Replacements in an antibody Fv designed against an SCP2 domain-containing protein

The target was an SCP2 domain-containing protein from a Candidatus Lokiarchaeota archaeon.

Target sequence: MGILDEIKSKLDVYKKASLENEGLKEEFEDMAMLDMDFLGQIILSDANAKLWLKFKEGKIDYGEGEINNPTLTFTTNLATFKGIIFGEVEISSAHEAGDVAFDGEPEILMDFQAITSVINEFLLN

Starting Fv, numbered sequentially along each chain: VH: QVQLQQPGAELVKPGASVRLSCKASGYSKRRYVYYWVRQRPGQGLQSIGGISVNKPKDNFNERFKTKATLTVDKSSSIAYLQLNSLTSEDSAVYYCTRFHASSSYILYFYWGQGTLVTVSA VL: DIQMTQTTSSLSASLGDRVTISCRASQDIRRRNNWYQQKPDGTVKLLIYYASYLQSGVSSRFSGSGSGTDYSLTIKNLEQEDIATYFCQQIRKLIMTFGGGTKLEIK

A model of the two together, with the target as the first chain:
């Protein structure tokens, strides 16, 4: 299984958990009440691949390809993005190291980081 | 760093209404929730409710749903608590508090100094 | 609403002691527990948030712990300045309720 397939498999888990895990649904309901919605375009430069990731009304969805009017565009490589969604790499650390570039409001990047942190806390426990 | 400014005191007559203000200093682009807490003389802290700045929907404790109205003016960073049909039972210190979520979803709270509301004839 | 119960309404201890104040929620609050100190002059100060995180500028003599329905605040090496009333709080689903408070007195 390639790294891109591992990423997609994890995003399937993200999506399923946001719909079916009662504890996580409650965390995400709070985040929705705090207006932490976003629409992220993920560009994986070393795979010539694009993904999109959405958090809205407490639910996660994702897909392949380009999306219109993203609130955050996130450019990185396969290994770094895998590390981020598996909770092994902090987004801010990767950005300082030059492994991630983003276009969007810093607040939206913080929302993305908070969502990945919460999900991985639930999935690791 | 963040300061929440409240007037020191309000004197009101029974049956009247009062609107208490809570002004935050600093930049307010971030999403915040303001809460109001009262403390009657010699008693503990009692939450009234909260309101989100970006989605201004109220979260009241049930006993205050008709007594109080929460509003927020996002452009001026002022939160308001309106209290209706005041009685001597409403005499208390009214605190405002504010928080925002961190990147790890860890909440930080800041408190105002409180407004002393005295209801007397 | 979720009820928060502090069964000890007052507590007397000596300087240098370690004390623990307990708080029980009527249902699981998922670590959405904070602890506050209210000094005799009425000043309210956050000590602990998310059950166990120490607020910036608060002495490391304070610590928090707990999960589910059971939470506690521990104060070690009691000092005169610790004379206060201590409140537990929950904010699950962004609805805030407080315990009745525990008044700490130094012998």
């Amino acid at each position: 299984m390639g790294i891109l397939d591992e990423i997609k498999s994890k995003l399937d888990v993200y999506k399923k958990a946001s719909l079916e895990n009662e504890g996580l649904k409650e965390e995400f309901e709070d985040m929705a009440m705090l207006d932490m919605d976003f629409l992220g375009q993920i560009i994986l430069s070393d795979a010539n691949a694009k993904l999109w990731l959405k958090f809205k009304e407490g639910k996660i969805d994702y897909g392949e390809g380009e999306i219109n009017n993203p609130t955050l565009t996130f450019t990185t490589n396969l290994a770094t993005f895998k590390g981020i969604i598996f909770g092994e790499v902090e987004i801010s650390s990767a950005h300082e190291a030059g492994d991630v570039a983003f276009d969007g409001e810093p607040e939206i990047l913080m929302d993305f980081q908070a969502i990945t942190s919460v999900i991985n806390e639930f999935l690791l426990n | 760093q963040v300061q929440l400014q409240q007037p020191g005191a309000e004197l009101v007559k029974p049956g009247a209404s009062v609107r208490l203000s809570c002004k935050a200093s600093g930049y307010s682009k971030r999403r915040y929730v303001y809460y109001w807490v009262r403390q009657r003389p010699g008693q503990g802290l009692q939450s009234i409710g909260g309101i989100s700045v970006n989605k201004p929907k109220d979260n009241f404790n049930e006993r205050f749903k008709t007594k109080a109205t929460l509003t927020v003016d996002k452009s001026s960073s002022i939160a308001y608590l309106q209290l209706n049909s005041l009685t001597s039972e409403d005499s208390a210190v009214y605190y405002c508090t504010r928080f925002h979520a961190s990147s790890s979803y860890i909440l930080y709270f800041y408190w105002g100094q409180g407004t002393l509301v005295t209801v007397s004839a | 609403d979720i009820q928060m119960t502090q069964t000890t309404s007052s507590l007397s201890a000596s300087l240098g002691d370690r004390v623990t104040i307990s708080c029980r929620a009527s249902q699981d609050i998922r670590r959405r527990n904070n602890w506050y100190q209210q000094k005799p002059d009425g000043t309210v100060k956050l000590l602990i948030y998310y059950a166990s995180y120490l607020q910036s500028g608060v002495s490391s003599r304070f610590s928090g712990s707990g999960s589910g329905t059971d939470y506690s605040l521990t104060i070690k090496n009691l000092e005169q300045e610790d004379i206060a009333t201590y409140f537990c709080q929950q904010i699950r689903k962004l609805i805030m309720t407080f315990g009745g408070g525990t008044k700490l007195e130094i012998k």

All structures and binding outcomes described here were computed, not measured.

The first mutant combined heavy R30→V and R31→Q in CDR-H1. R30 had no stable contact, whereas R31 lay against target L34 and E107 and formed salt bridges with E107 and D111. The pair was expected to reduce affinity. The mutant could not be placed reliably on the target, perhaps because neutral glutamine cannot sustain those salt bridges.

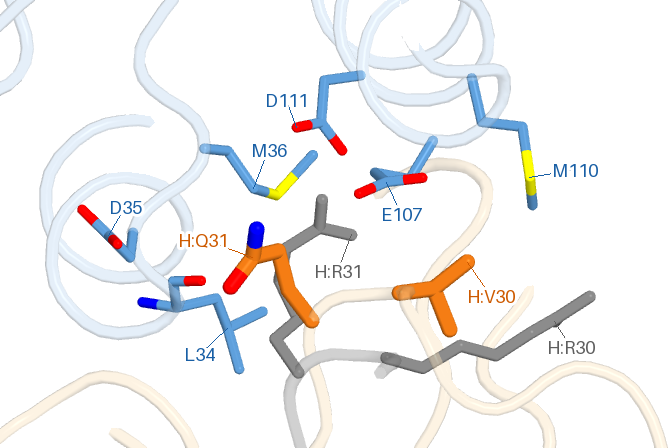
Heavy R30→V and R31→Q near target L34, E107 and D111, with old side chains gray, new ones orange and target residues blue. Only one of the repeated predictions is pictured each time, with dashes for its possible hydrogen bonds; some don't hold up in repeat predictions, and the text doesn't count them.

Heavy S52→W (CDR-H2) was paired with light K93→Y (CDR-L3). S52 grazed target M33, and K93 rested against target E26. This mutant was a poorer predicted binder than the starting design. Its binding mode was uncertain, although added bulk and the loss of a cation beside an acidic helix were plausible causes.

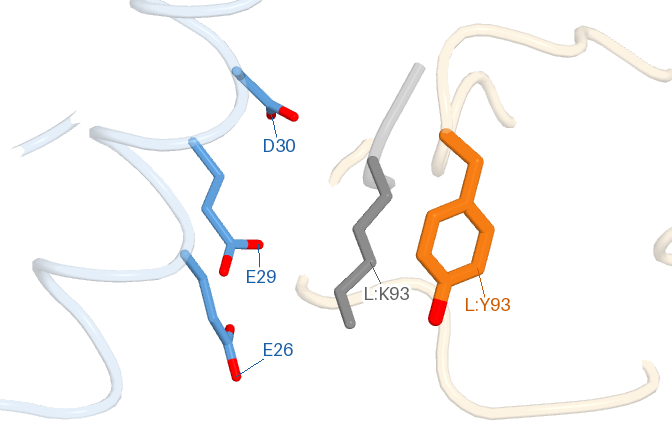
Light K93→Y with target E26, E29 and D30.

Heavy S103→Y replaced a CDR-H3 serine that brushed target M110, Q113 and A114, while light L94→V shortened a leucine lying against target M33 and L34. By the model, this mutant was less likely to bind. No dependable orientation emerged; crowding by tyrosine or reduced hydrophobic contact by valine may have contributed.

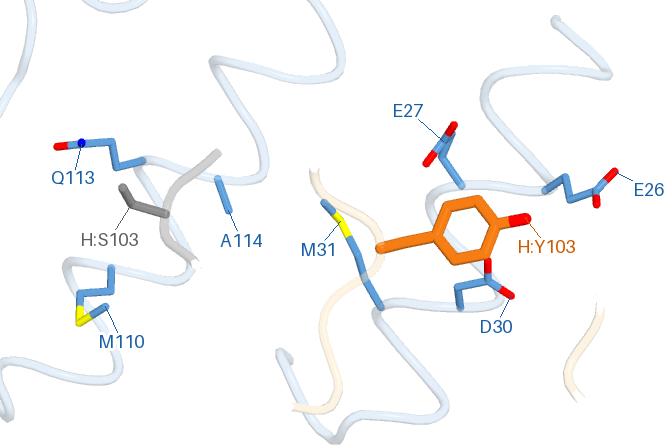
Heavy S103→Y, overlaid on the earlier pose, with target residues including M110, Q113 and A114.

Heavy S52→T, at the position grazing target M33, came with light R92→P, which removed an arginine salt-bridged to target E26. The combination was predicted to be harmful. The complex was again poorly defined. Proline carries no charge and restricts the backbone, either of which could have unsettled CDR-L3.

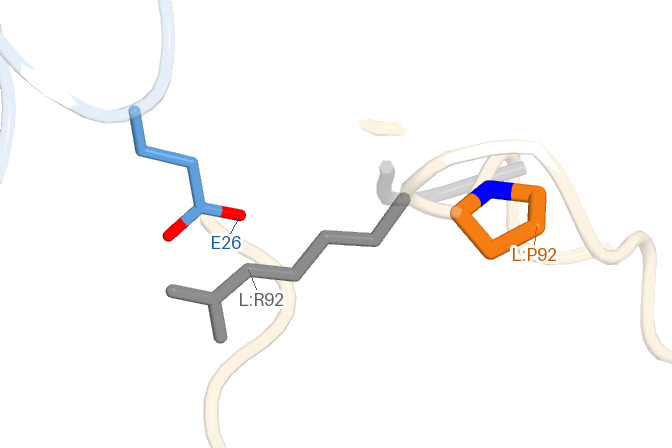
Light R92→P, overlaid on the earlier pose, with target E26.

The next mutant carried heavy S104→R, at a CDR-H3 position without lasting contact, and light K93→R, where lysine touched target E26. It was expected to enhance affinity and became the current lead. Heavy R104 formed salt bridges with target E27 and E121, and light R93 added bridges to E29 and D30. These gains on acidic helices probably outweighed the loss of light R32's bridge to target D30 and of light R92's packing against E26.

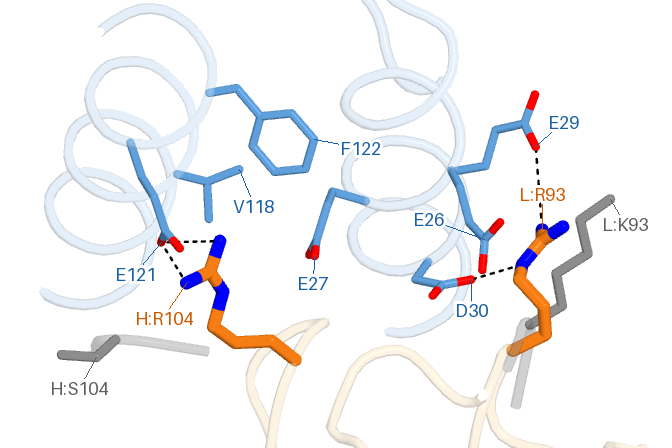
Heavy S104→R and light K93→R with target E26, E27, E29, D30 and E121.

In the current lead, heavy R30 touched target E105 and heavy S103 hydrogen-bonded to target E27. Introducing R30→T and S103→D together gave a poorer predicted binder. Neither new residue held a contact. Aspartate may have been repelled by the glutamate that serine had engaged, though the two replacements were not separated.

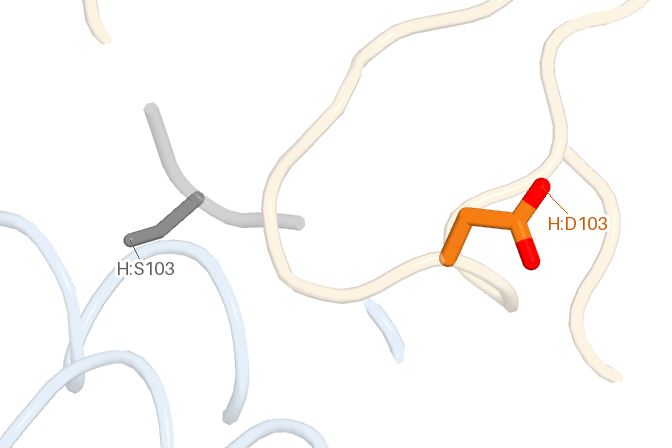
Heavy S103→D, with the old binder overlaid on the new pose and no target residue close enough to draw.

Heavy A101→Y enlarged a CDR-H3 residue that skimmed target L34 and M36, and light R92→Y replaced a salt-bridge partner of target E26. The model rated this mutant less likely to bind. Heavy Y101 lay against L34 and light Y92 hydrogen-bonded to E26, but light R93 lost its bridge to target D30. The new neutral contacts apparently did not repay the lost ion pairs.

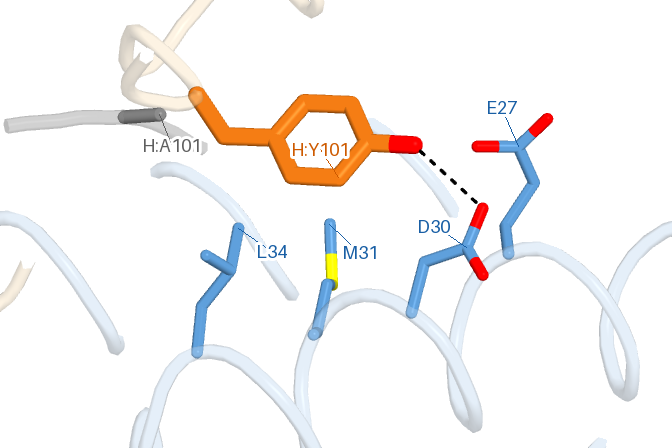
Heavy A101→Y with target E27, D30, M31 and L34.

Heavy K29→F (CDR-H1) and K57→N (CDR-H2) replaced lysines that had no persistent target contact. Together they were predicted to be helpful, and both entered the current lead. F29 settled against target E107 and M110, while N57 made no stable contact. Heavy R30 gained a backbone hydrogen bond to E107, and light R30 packed against target G23. Burial of the aromatic ring was a plausible, though unisolated, cause.

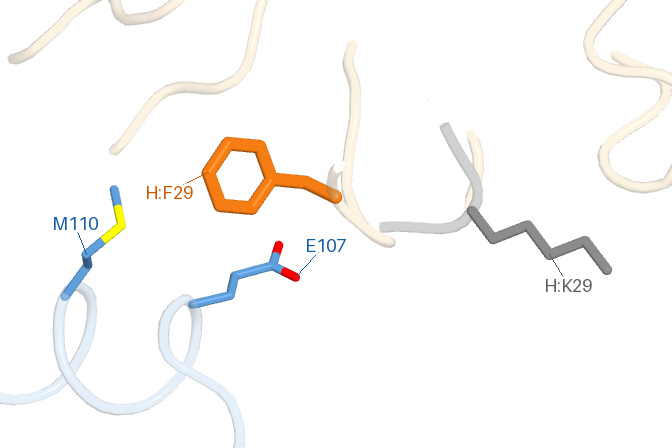
Heavy K29→F with target E107 and M110, the old binder overlaid on the new pose.

Heavy S102→G and L107→V trimmed CDR-H3, where S102 lay against target M36 and L107 lightly touched target M110. Affinity was expected to fall relative to the current lead. G102 only grazed target A114, and V107 had no lasting contact. Although light R32 regained its bridge to target D30, heavy F29, H100 and R104 each lost an interaction, suggesting that the smaller residues loosened the fit.

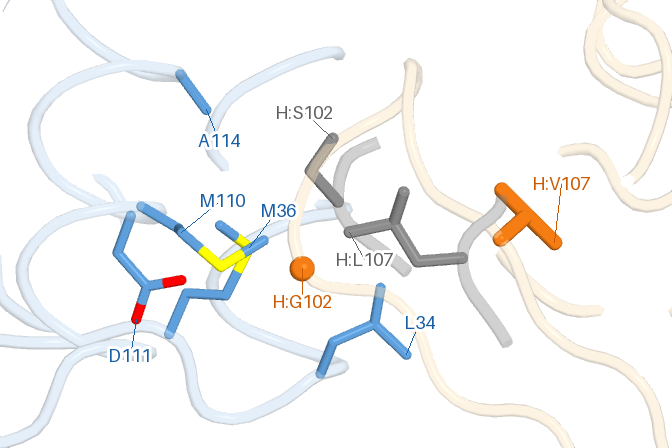
Heavy S102→G and L107→V with target M36, M110 and A114.

Light R30→K (CDR-L1) was combined with light R93→Q. R30 hydrogen-bonded to the backbone of target G23 and bridged E26 and E27; R93 bridged target E29 and D30. The result was a far poorer predicted binder. K30 kept only the E26 bridge, Q93 disengaged, and heavy N54 lost hold of target D35. Arginine's broad, charged guanidinium group probably served several neighboring partners better than lysine or an amide could.

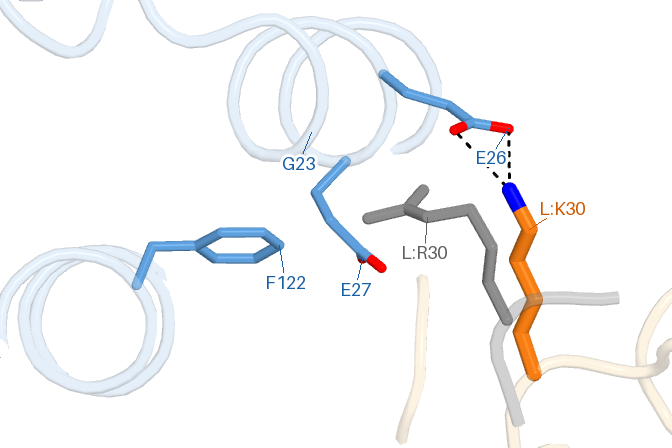
Light R30→K with target G23, E26, E27 and F122.

Heavy H100→Q replaced a CDR-H3 histidine hydrogen-bonded to target E107, and light R93→N replaced the partner of target E29 and D30. By the model, this mutant was much less likely to bind. Q100 made no stable contact, N93 merely brushed target E26 and D30, and heavy F29, R30 and R31 each lost an interaction. Both large predicted losses involved neutralizing light R93, which suggested, without isolating it, that this charge mattered.

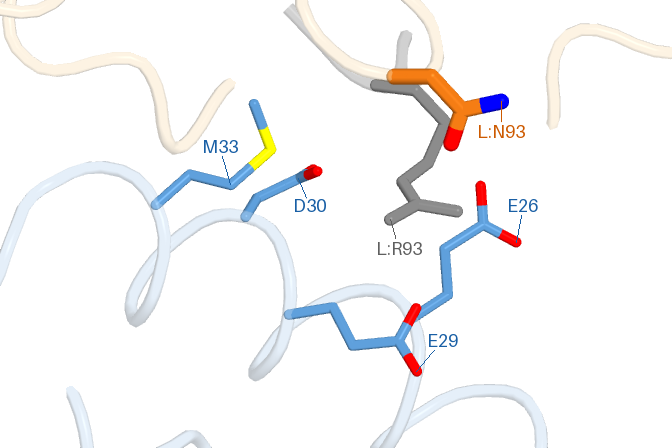
Light R93→N with target E26, E29, D30 and M33.

Heavy N54→K (CDR-H2) was tested with light R32→Y (CDR-L1). N54 hydrogen-bonded to D35 in a target loop, and R32 formed a salt bridge with target E27. The pair was predicted to be harmful. K54 gained a bridge to D35, but Y32 exchanged the E27 bridge for a hydrogen bond and packing, and heavy F29 left target E107 and M110. These losses may have outweighed the new ion pair.

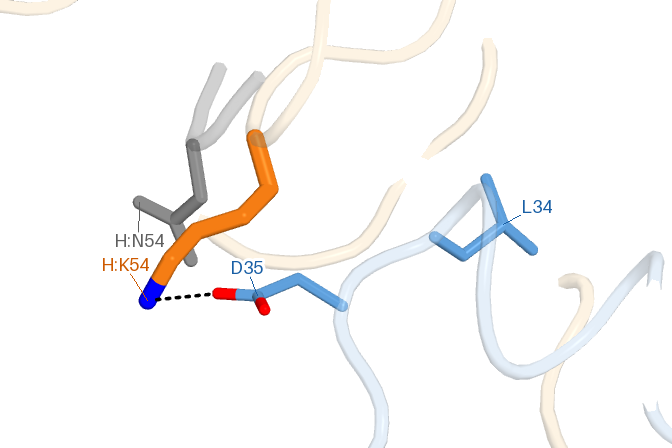
Heavy N54→K with target L34 and D35.

Heavy N54→E, again at the contact with target D35, accompanied the same light R32→Y beside target E27. This too was expected to reduce affinity. E54 placed a like charge near D35, although heavy K55 gained a bridge to that residue. Since opposite charges both fared poorly, repulsion could not explain both results; the shared tyrosine or the loss of asparagine was a likelier common cause.

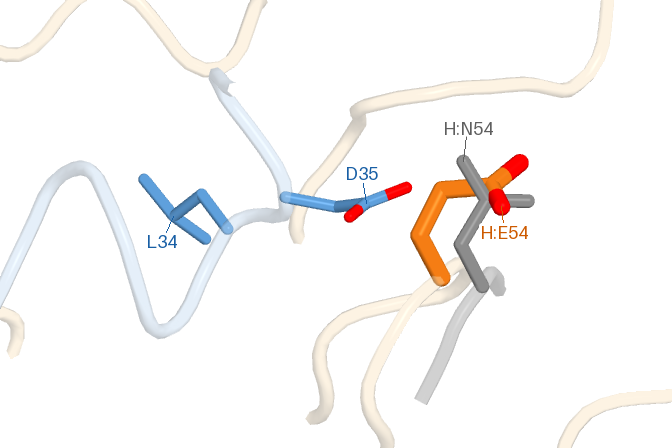
Heavy N54→E with target L34 and D35.

Heavy R30→T was then paired with heavy S102→L. R30 touched target E105 and bonded to E107 through its backbone, while S102 lay against target M36. This mutant was expected to enhance affinity greatly and became the current lead. The pose shifted, and L102 nestled among target E27, M31, M36, A114, I115 and V118. T30 hydrogen-bonded to target D35, and heavy S52 and N54 bonded to the backbone of target M33 and A32, respectively, while heavy F29 lost its contacts. Filling a largely hydrophobic pocket probably drove the gain, since R30→T had also appeared in a poorer mutant, but leucine was never tested alone.

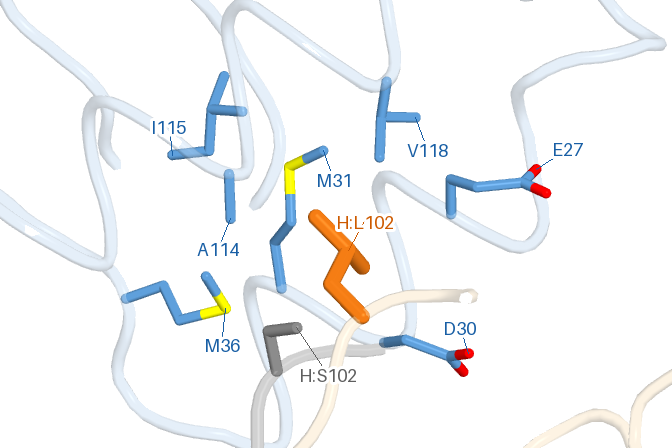
Heavy S102→L with target E27, M31, M36, A114, I115 and V118.

This design was the best overall, a far better predicted binder than the start, with a confidently modelled interface. It retained heavy K29→F, R30→T, K57→N, S102→L and S104→R, and light K93→R.

Final Fv: VH: QVQLQQPGAELVKPGASVRLSCKASGYSFTRYVYYWVRQRPGQGLQSIGGISVNKPNDNFNERFKTKATLTVDKSSSIAYLQLNSLTSEDSAVYYCTRFHALSRYILYFYWGQGTLVTVSA VL: DIQMTQTTSSLSASLGDRVTISCRASQDIRRRNNWYQQKPDGTVKLLIYYASYLQSGVSSRFSGSGSGTDYSLTIKNLEQEDIATYFCQQIRRLIMTFGGGTKLEIK

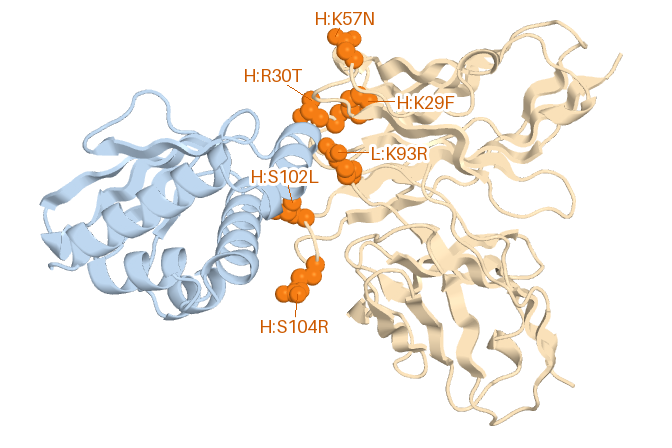
The final complex, with the target pale blue, the binder pale orange and side chains differing from the start as orange spheres.

The predictions favored hydrophobic contacts surrounded by positive charge. Leucine at heavy 102 suited the pocket around target M31, M36 and I115, supported by heavy Y105 and I106 along the adjoining helix and light L94 against target M33 and L34. Arginines at light 30, 32, 92 and 93 matched target E26, E27 and E29, while those at heavy 31 and 104 met target D111 and E121. Neutral polar residues, heavy T30, S52 and N54, suited the target's A32–D35 stretch, and heavy H100 hydrogen-bonded to target D111. With the caveat that every replacement was tested in a pair, the predictions disfavored removing salt-bridging arginines, especially light R93, adding acidic side chains near target carboxylates, and shrinking the hydrophobic contacts.